Client: The target is a bacterial UPF0033 domain-containing protein, with this sequence: MTGVSRDQLRAEKTLDVRGLFNPIDCRSLGVIKLALQDMRPGQVLEVLANRFQQREIQAWVRKFSHRLLREVDEQGLVRIYIEKGR

My starting design is a 91-residue minibinder: SEEVRRLVRELISLAERMERADREGFEDIFRRLEKVFEELARAMGPEYAFFRYKLRMFLRFIREAIDEGDEKEVRELARAFVQFLRAFLNQ

In silico complex, binder last:
């Protein structure tokens, strides 16, 4: 299925990047980038992040052809749904 | 350095206070965070460039959340800040 509507929330892959949150590098964005590279356009990546990582991911996604479908905040755990673009 | 670690512990204390604060308390705590950050930035040499950059980003996001009136986001950013700073101290 190409293109993801709001009723298509089935993620192809789930990444929990909260454990990669550290003062030394930007491994969170690197892992997300690699995961999306292995996916086909229209597939959805679910990312579990903290609030700071959410802000970073929002900025990062705007730079690329991917699309933020949904963000759900669960008391500081943020579920982010990214549709792979071209 | 011990001075860097002391200042990071001060940032943690302030961030924990921000985590517990309300809208009326955010501005004062943020100004104190900025003051400690400036001292910390002067104490850090070039080997801390990435850490310093991330600290500045944290303060920017917190400032933006305060300005937007999003109290929940301010507290959640403060919580993430504590985690980040503690990770630094555990190295």
């Amino acid at each position: 299925m190409t293109g993801v509507s709001r009723d298509q929330l089935r993620a192809e892959k789930t990444l929990d990047v909260r454990g990669l949150f550290n003062p030394i590098d930007c491994r969170s964005l690197g892992v997300i980038k690699l995961a999306l590279q292995d996916m086909r356009p229209g597939q959805v990546l679910e990312v579990l992040a903290n609030r700071f990582q959410q802000r970073e991911i929002q900025a990062w996604v705007r730079k690329f052809s991917h699309r933020l479908l949904r963000e759900v905040d669960e008391q500081g755990l943020v579920r982010i749904y990214i549709e792979k673009g071209r | 350095s011990e001075e860097v670690r002391r200042l990071v512990r001060e940032l943690i204390s302030l961030a924990e206070r921000m985590e517990r604060a309300d809208r009326e308390g955010f501005e004062d705590i943020f100004r104190r965070l900025e003051k400690v950050f400036e001292e910390l930035a002067r104490a850090m040499g070039p080997e801390y460039a990435f850490f310093r950059y991330k600290l500045r980003m944290f303060l920017r996001f917190i400032r933006e959340a305060i300005d937007e009136g999003d109290e929940k986001e301010v507290r959640e950013l403060a919580r993430a800040f504590v985690q980040f700073l503690r990770a630094f101290l555990n190295q």

What site does it cover?

Consultant: It lays its third and fourth helices across the target's F21 to C26 loop and a helical patch containing R51, F52, R55 and E56, so it meets both hydrophobic and charged side chains. Every structure and binding effect here comes from computational prediction, not measurement.

Client: Binder E73, on helix 4, rests against target R51 and forms a salt bridge with R55. Taking the best design so far as the reference, is E73→M predicted to make a worse binder?

Consultant: Yes, it is predicted to bind worse, and the mutant has no reliable placement. Methionine has similar length but no charge, which suggests that these arginines need an acidic partner.

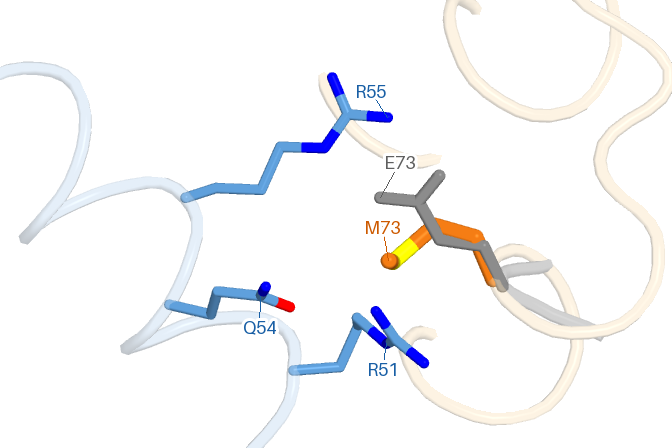
E73→M is overlaid on the reference pose near target R51 and R55, with the old side chain gray, the new one orange and target residues blue. Throughout, dashed lines are the polar contacts of just the one model drawn; the description keeps to bonds found in a majority of the models.

Client: Binder F84, also on helix 4, covers target F21, N22 and P23. Rate F84→V as positive, negative or null for predicted affinity.

Consultant: Negative, most likely. The binding arrangement becomes uncertain. Valine is hydrophobic too, but probably too short to cover the loop as the ring does.

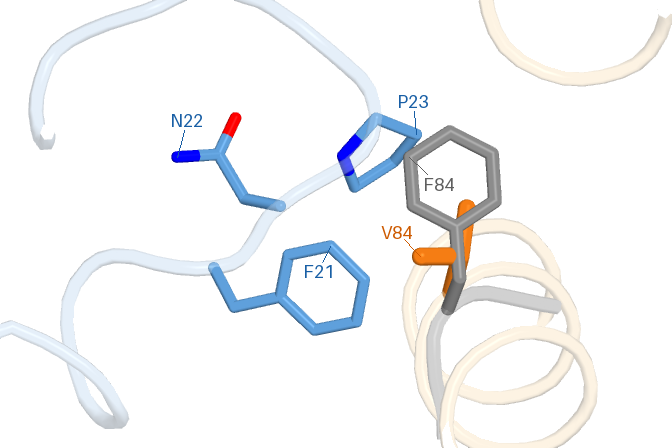
F84→V is overlaid on the reference pose beside target F21, N22 and P23.

Client: Binder E76 pairs with target R51 but lies near the like charge of target D73. Is E76→H expected to keep, gain or lose binding?

Consultant: It is likely to lose binding, and no dependable complex emerges. Histidine is mostly neutral, so losing the salt bridge may cost more than easing the repulsion saves.

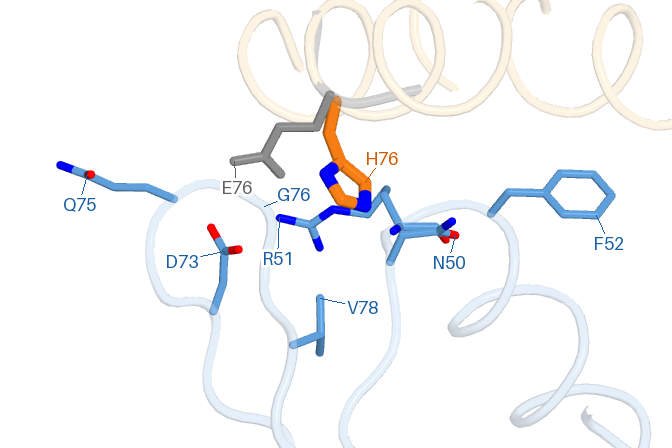
E76→H is overlaid on the reference pose near target R51 and D73.

Client: On binder helix 4, A80 touches target F21 and A87 touches target P23. Does A80→H/A87→S render the binder less effective in the predictions?

Consultant: Yes, less effective, with its placement unresolved. Histidine may crowd the site, or serine may suit the proline ring poorly; this mutant cannot separate the two.

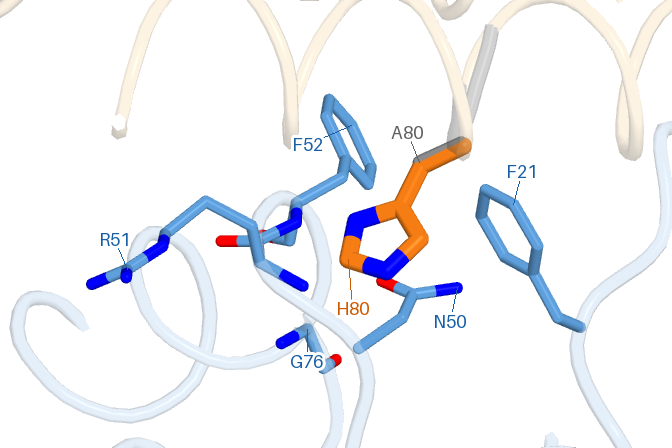
A80→H is overlaid on the reference pose near target F21, N50, R51 and F52.

Client: Binder F61, on helix 3, lies against target F52 and R55, and binder E73 pairs with that same arginine. Is predicted binding lower or higher after F61→K/E73→S?

Consultant: Lower, with no trustworthy pose to inspect. Together the mutations remove a ring and an acid while putting positive charge near an arginine, and any of these could hurt.

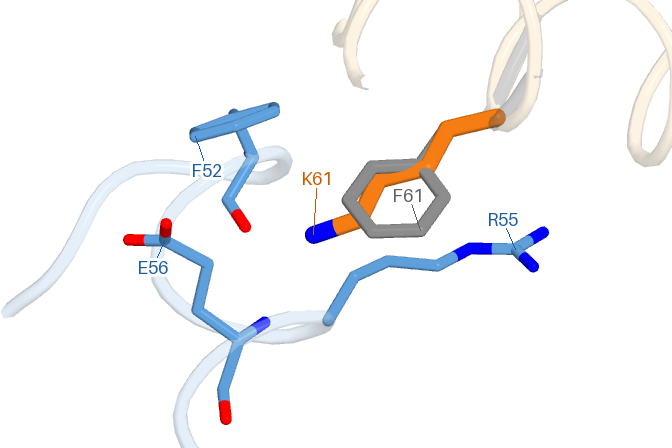
F61→K is overlaid on the reference pose beside target F52, R55 and E56.

Client: Binder M57, on helix 3, touches target F52, while binder E73 touches target R51 and bridges to R55. Is M57→L/E73→D predicted to be worse than the reference?

Consultant: No, it is predicted to bind better and becomes the reference. Binder L57 contacts target F52 and E56, and binder D73 forms salt bridges with both arginines. The shorter acid may position its charge better, although the leucine could also be responsible.

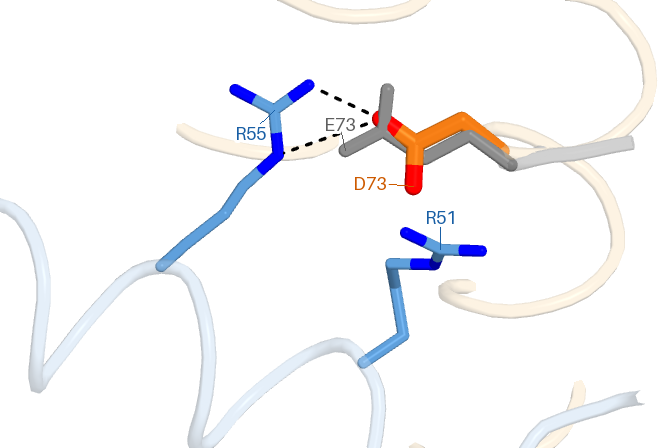
E73→D is shown with target R51 and R55.

Client: On binder helix 3, K54 touches target F52 and pairs with E56, while binder E68 pairs with target R55. How does K54→M/E68→K rate for predicted affinity?

Consultant: Strongly negative, most likely, and the complex is no longer well defined. Neither salt bridge can survive, and the new lysine may repel target R55. How the damage divides is unknown.

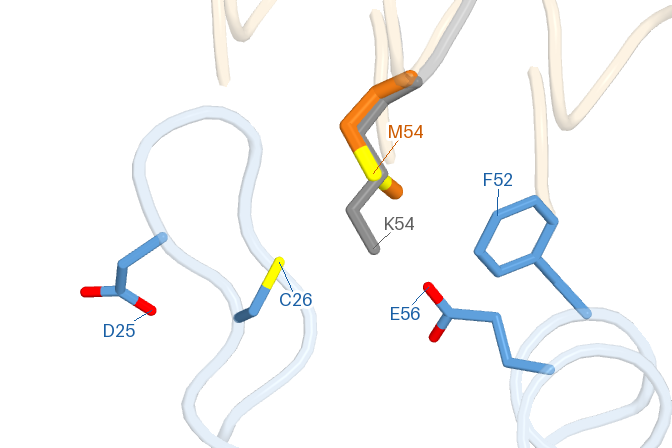
K54→M is overlaid on the reference pose near target D25, C26, F52 and E56.

Client: Binder E64, on helix 3, also forms a salt bridge with target R55. Should I expect E64→W to keep, gain or lose binding?

Consultant: Expect a large loss, with no convincing bound arrangement. Two other binder acids serve that arginine, yet they apparently cannot make up for the missing charge, the added bulk, or both.

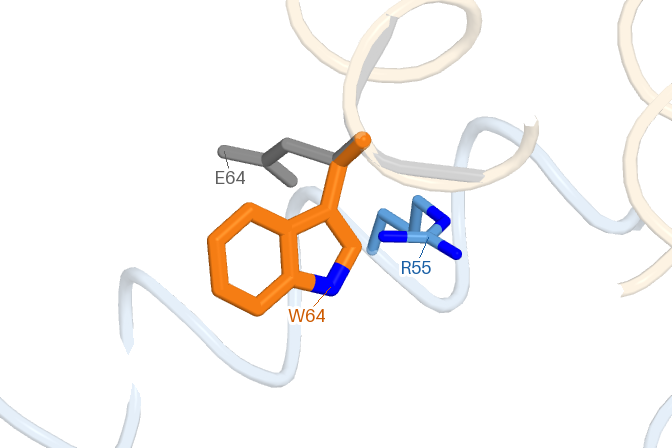
E64→W is overlaid on the reference pose beside target R55.

Client: Binder A80 touches only target F21. Does A80→D make the modelled binding less effective?

Consultant: No, more effective, so this mutation joins the reference. Binder D80 keeps the contact with target F21, adds N50, and hydrogen-bonds to the backbone of R51 and F52. Backbone NH groups at the start of a helix often lack partners, and a short carboxylate probably caps them in a way that alanine cannot.

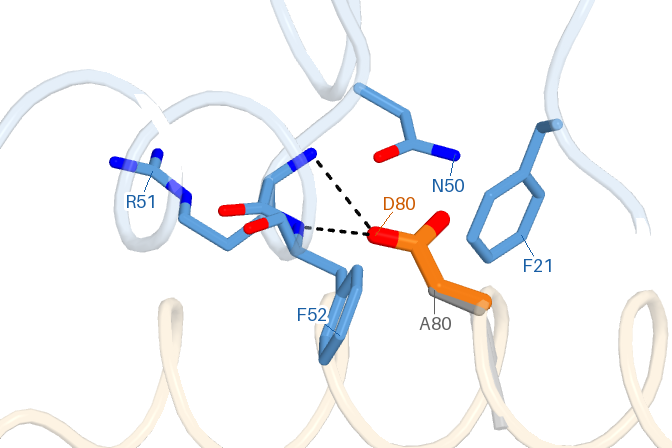
A80→D is shown with target F21, N50, R51 and F52.

Client: Binder Y53 is on helix 3 but makes no consistent target contact. Is computed binding lower or higher after Y53→H?

Consultant: Neither; it is essentially the same, and the reference stands. Histidine does not engage the target either. Binder L57 loses its contact with target E56, which suggests that contact matters little.

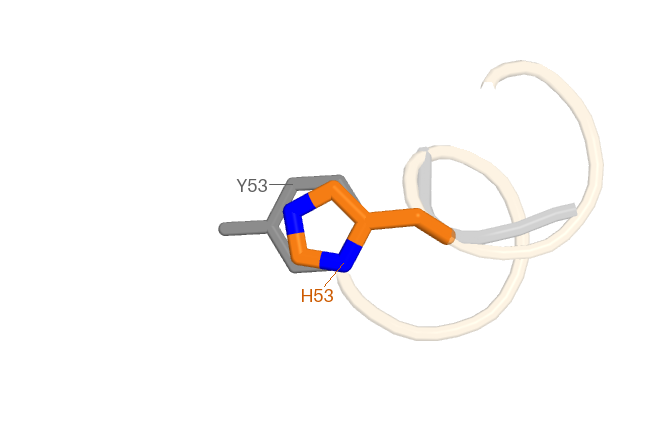
Y53→H is shown with no target residue close enough to draw.

Client: Binder E27, on helix 2, is off the interface, and binder E76 pairs with target R51 near target D73. Is E27→R/E76→D predicted to give a worse binder?

Consultant: No, a better one is predicted, and both mutations carry forward. Binder R27 has no lasting target contact, and D76 keeps the same partners, including the nearby like charge. The contacts do not explain the gain or show which mutation supplies it.

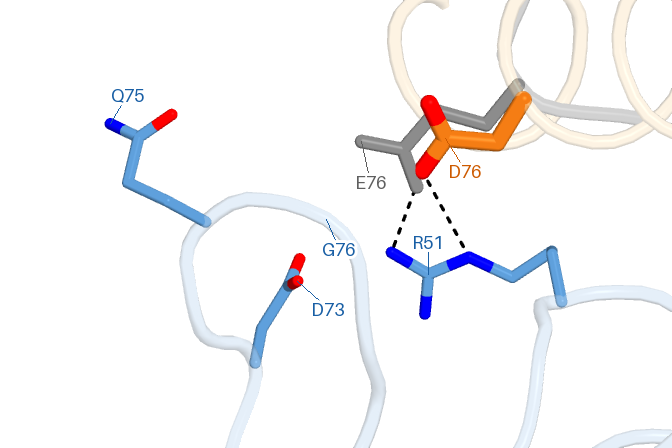
E76→D is shown with target R51, D73, Q75 and G76.

Client: Binder E2, on helix 1, has no regular partner on the target. Is E2→G positive, negative or null for predicted affinity?

Consultant: Null, most likely. Glycine finds no partner either, as one might expect outside the binding face, and it is not adopted.

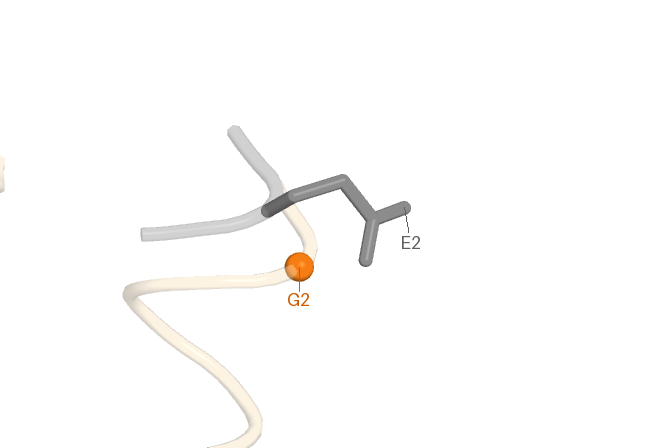
E2→G is shown with no target residue in drawing range.

Client: On helix 4, binder L77 sits against target R51 and F52, and binder D80 hydrogen-bonds to their backbone. Is L77→M/D80→G expected to keep, gain or lose binding?

Consultant: It is likely to lose a great deal, and its position on the target becomes doubtful. Glycine cannot make those side-chain hydrogen bonds and tends to destabilize helices, though methionine may also disturb the packing.

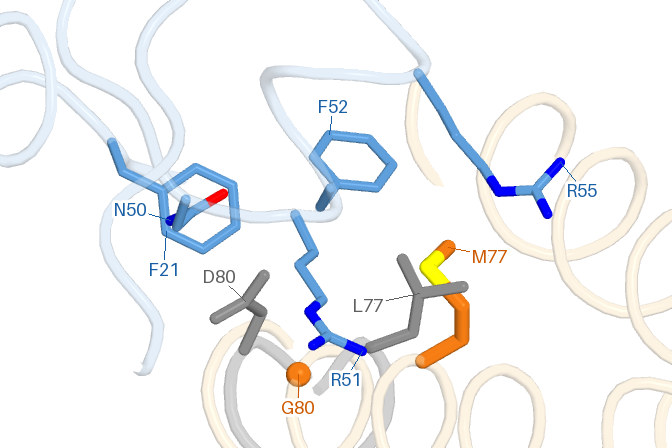
L77→M/D80→G is overlaid on the reference pose near target F21, N50, R51 and F52.

Client: On helix 3, binder F50 spans target P23 through C26, and binder F58 touches target F21 and F52. Does F50→H/F58→A leave the binder less effective in the predictions?

Consultant: Yes, far less effective. Binder H50 loses target P23, A58 loses target F21, and binder L57 and L77 both slip off target F52. New hydrogen bonds from binder H50 and K54 to the backbone of target D25 apparently cannot offset the thinner hydrophobic packing.

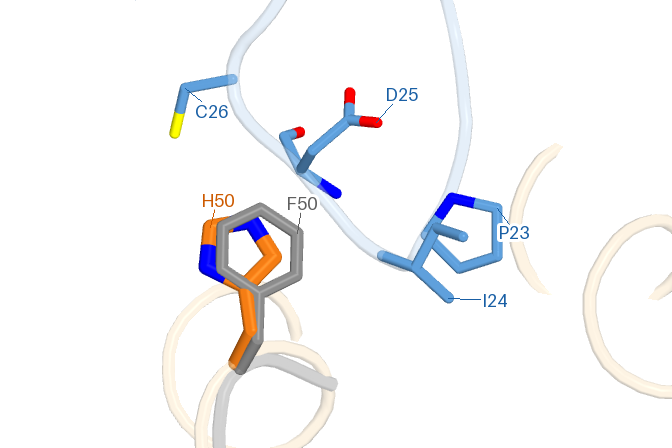
F50→H is shown with target P23, I24, D25 and C26.

Client: Binder E38, on helix 2, makes no sustained contact with the target. Does E38→R lower or raise predicted binding?

Consultant: Neither; it stays about level, so the reference is unchanged. The arginine does not engage the target. Binder D76 is no longer close to target D73, but relieving that repulsion brings no evident benefit.

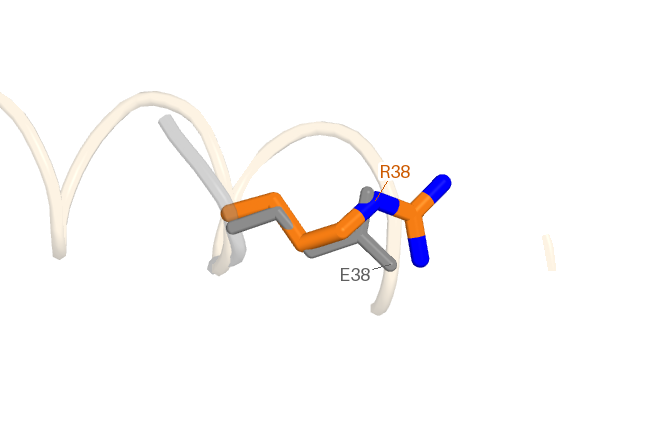
E38→R is shown with no target residue near enough to include.

Client: Binder M44 sits in a loop off the interface, while binder F50 covers target P23 through C26. Is M44→L/F50→I predicted to bind worse than the reference?

Consultant: No, about the same, and it is not carried forward. Binder L44 stays off the target, and I50 touches only target I24 and D25. Binder K54 trades its salt bridge with target E56 for hydrogen bonds to the backbone of N22 and D25. A smaller hydrophobic residue may suffice at position 50, perhaps helped by that rearrangement.

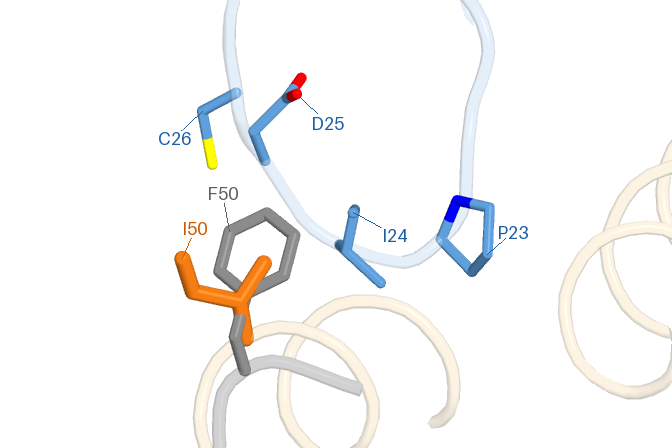
F50→I is shown beside target P23, I24, D25 and C26.

Client: Binder A43, on helix 2, has no stable target contact, and binder F50 lies along that same target loop. Rate A43→V/F50→G for predicted affinity.

Consultant: Negative, most likely. Neither new residue holds a contact with the target. Since isoleucine is tolerated at position 50, losing the side chain altogether is the plausible cause, although an indirect effect of the valine remains possible.

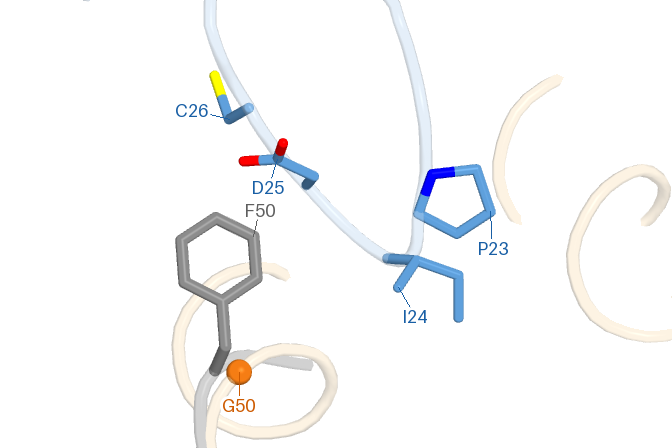
F50→G is shown near target P23, I24, D25 and C26.

Client: Which design comes out best overall?

Consultant: The one carrying E27→R/M57→L/E73→D/E76→D/A80→D. It is predicted to bind far better than the starting design, with a confidently modelled interface. Its sequence is: SEEVRRLVRELISLAERMERADREGFRDIFRRLEKVFEELARAMGPEYAFFRYKLRLFLRFIREAIDEGDEKDVRDLARDFVQFLRAFLNQ

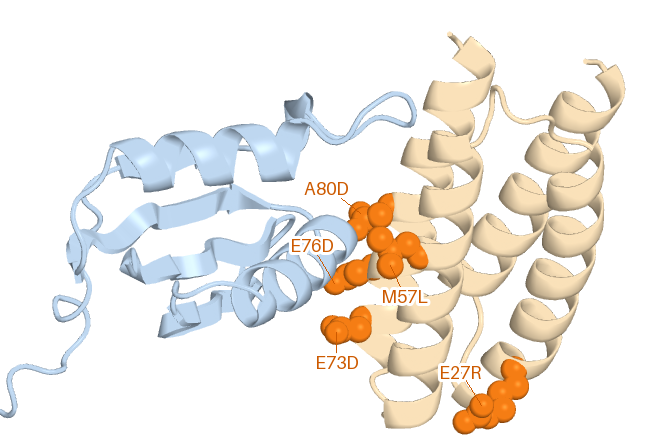
The whole final complex is shown with the target pale blue, the binder pale orange and the side chains that differ from the start as orange spheres.

Client: What does this target want from a binder?

Consultant: The predictions favor acids around target R51 and R55: glutamates at binder positions 64 and 68, and aspartates at 73 and 76, though each of those aspartates arrives alongside another mutation. The clearest single gain is aspartate at binder position 80, where it can accept hydrogen bonds from the target backbone.

They also favor broad hydrophobic cover of target F21, P23 and F52, supplied by binder L57, F58, F61, L77 and F84, with F51, A87 and F88 adding contacts to the proline. Binder position 50 appears to accept phenylalanine or isoleucine, and K54 offers a positive partner for target E56.

They disfavor neutralizing or reversing the acids that face the arginines, shrinking binder F84 and, judging from paired mutations, removing the rings at 58 and 61 or putting glycine at 50 or 80. Single mutations away from the contact surface leave predicted binding about where it is.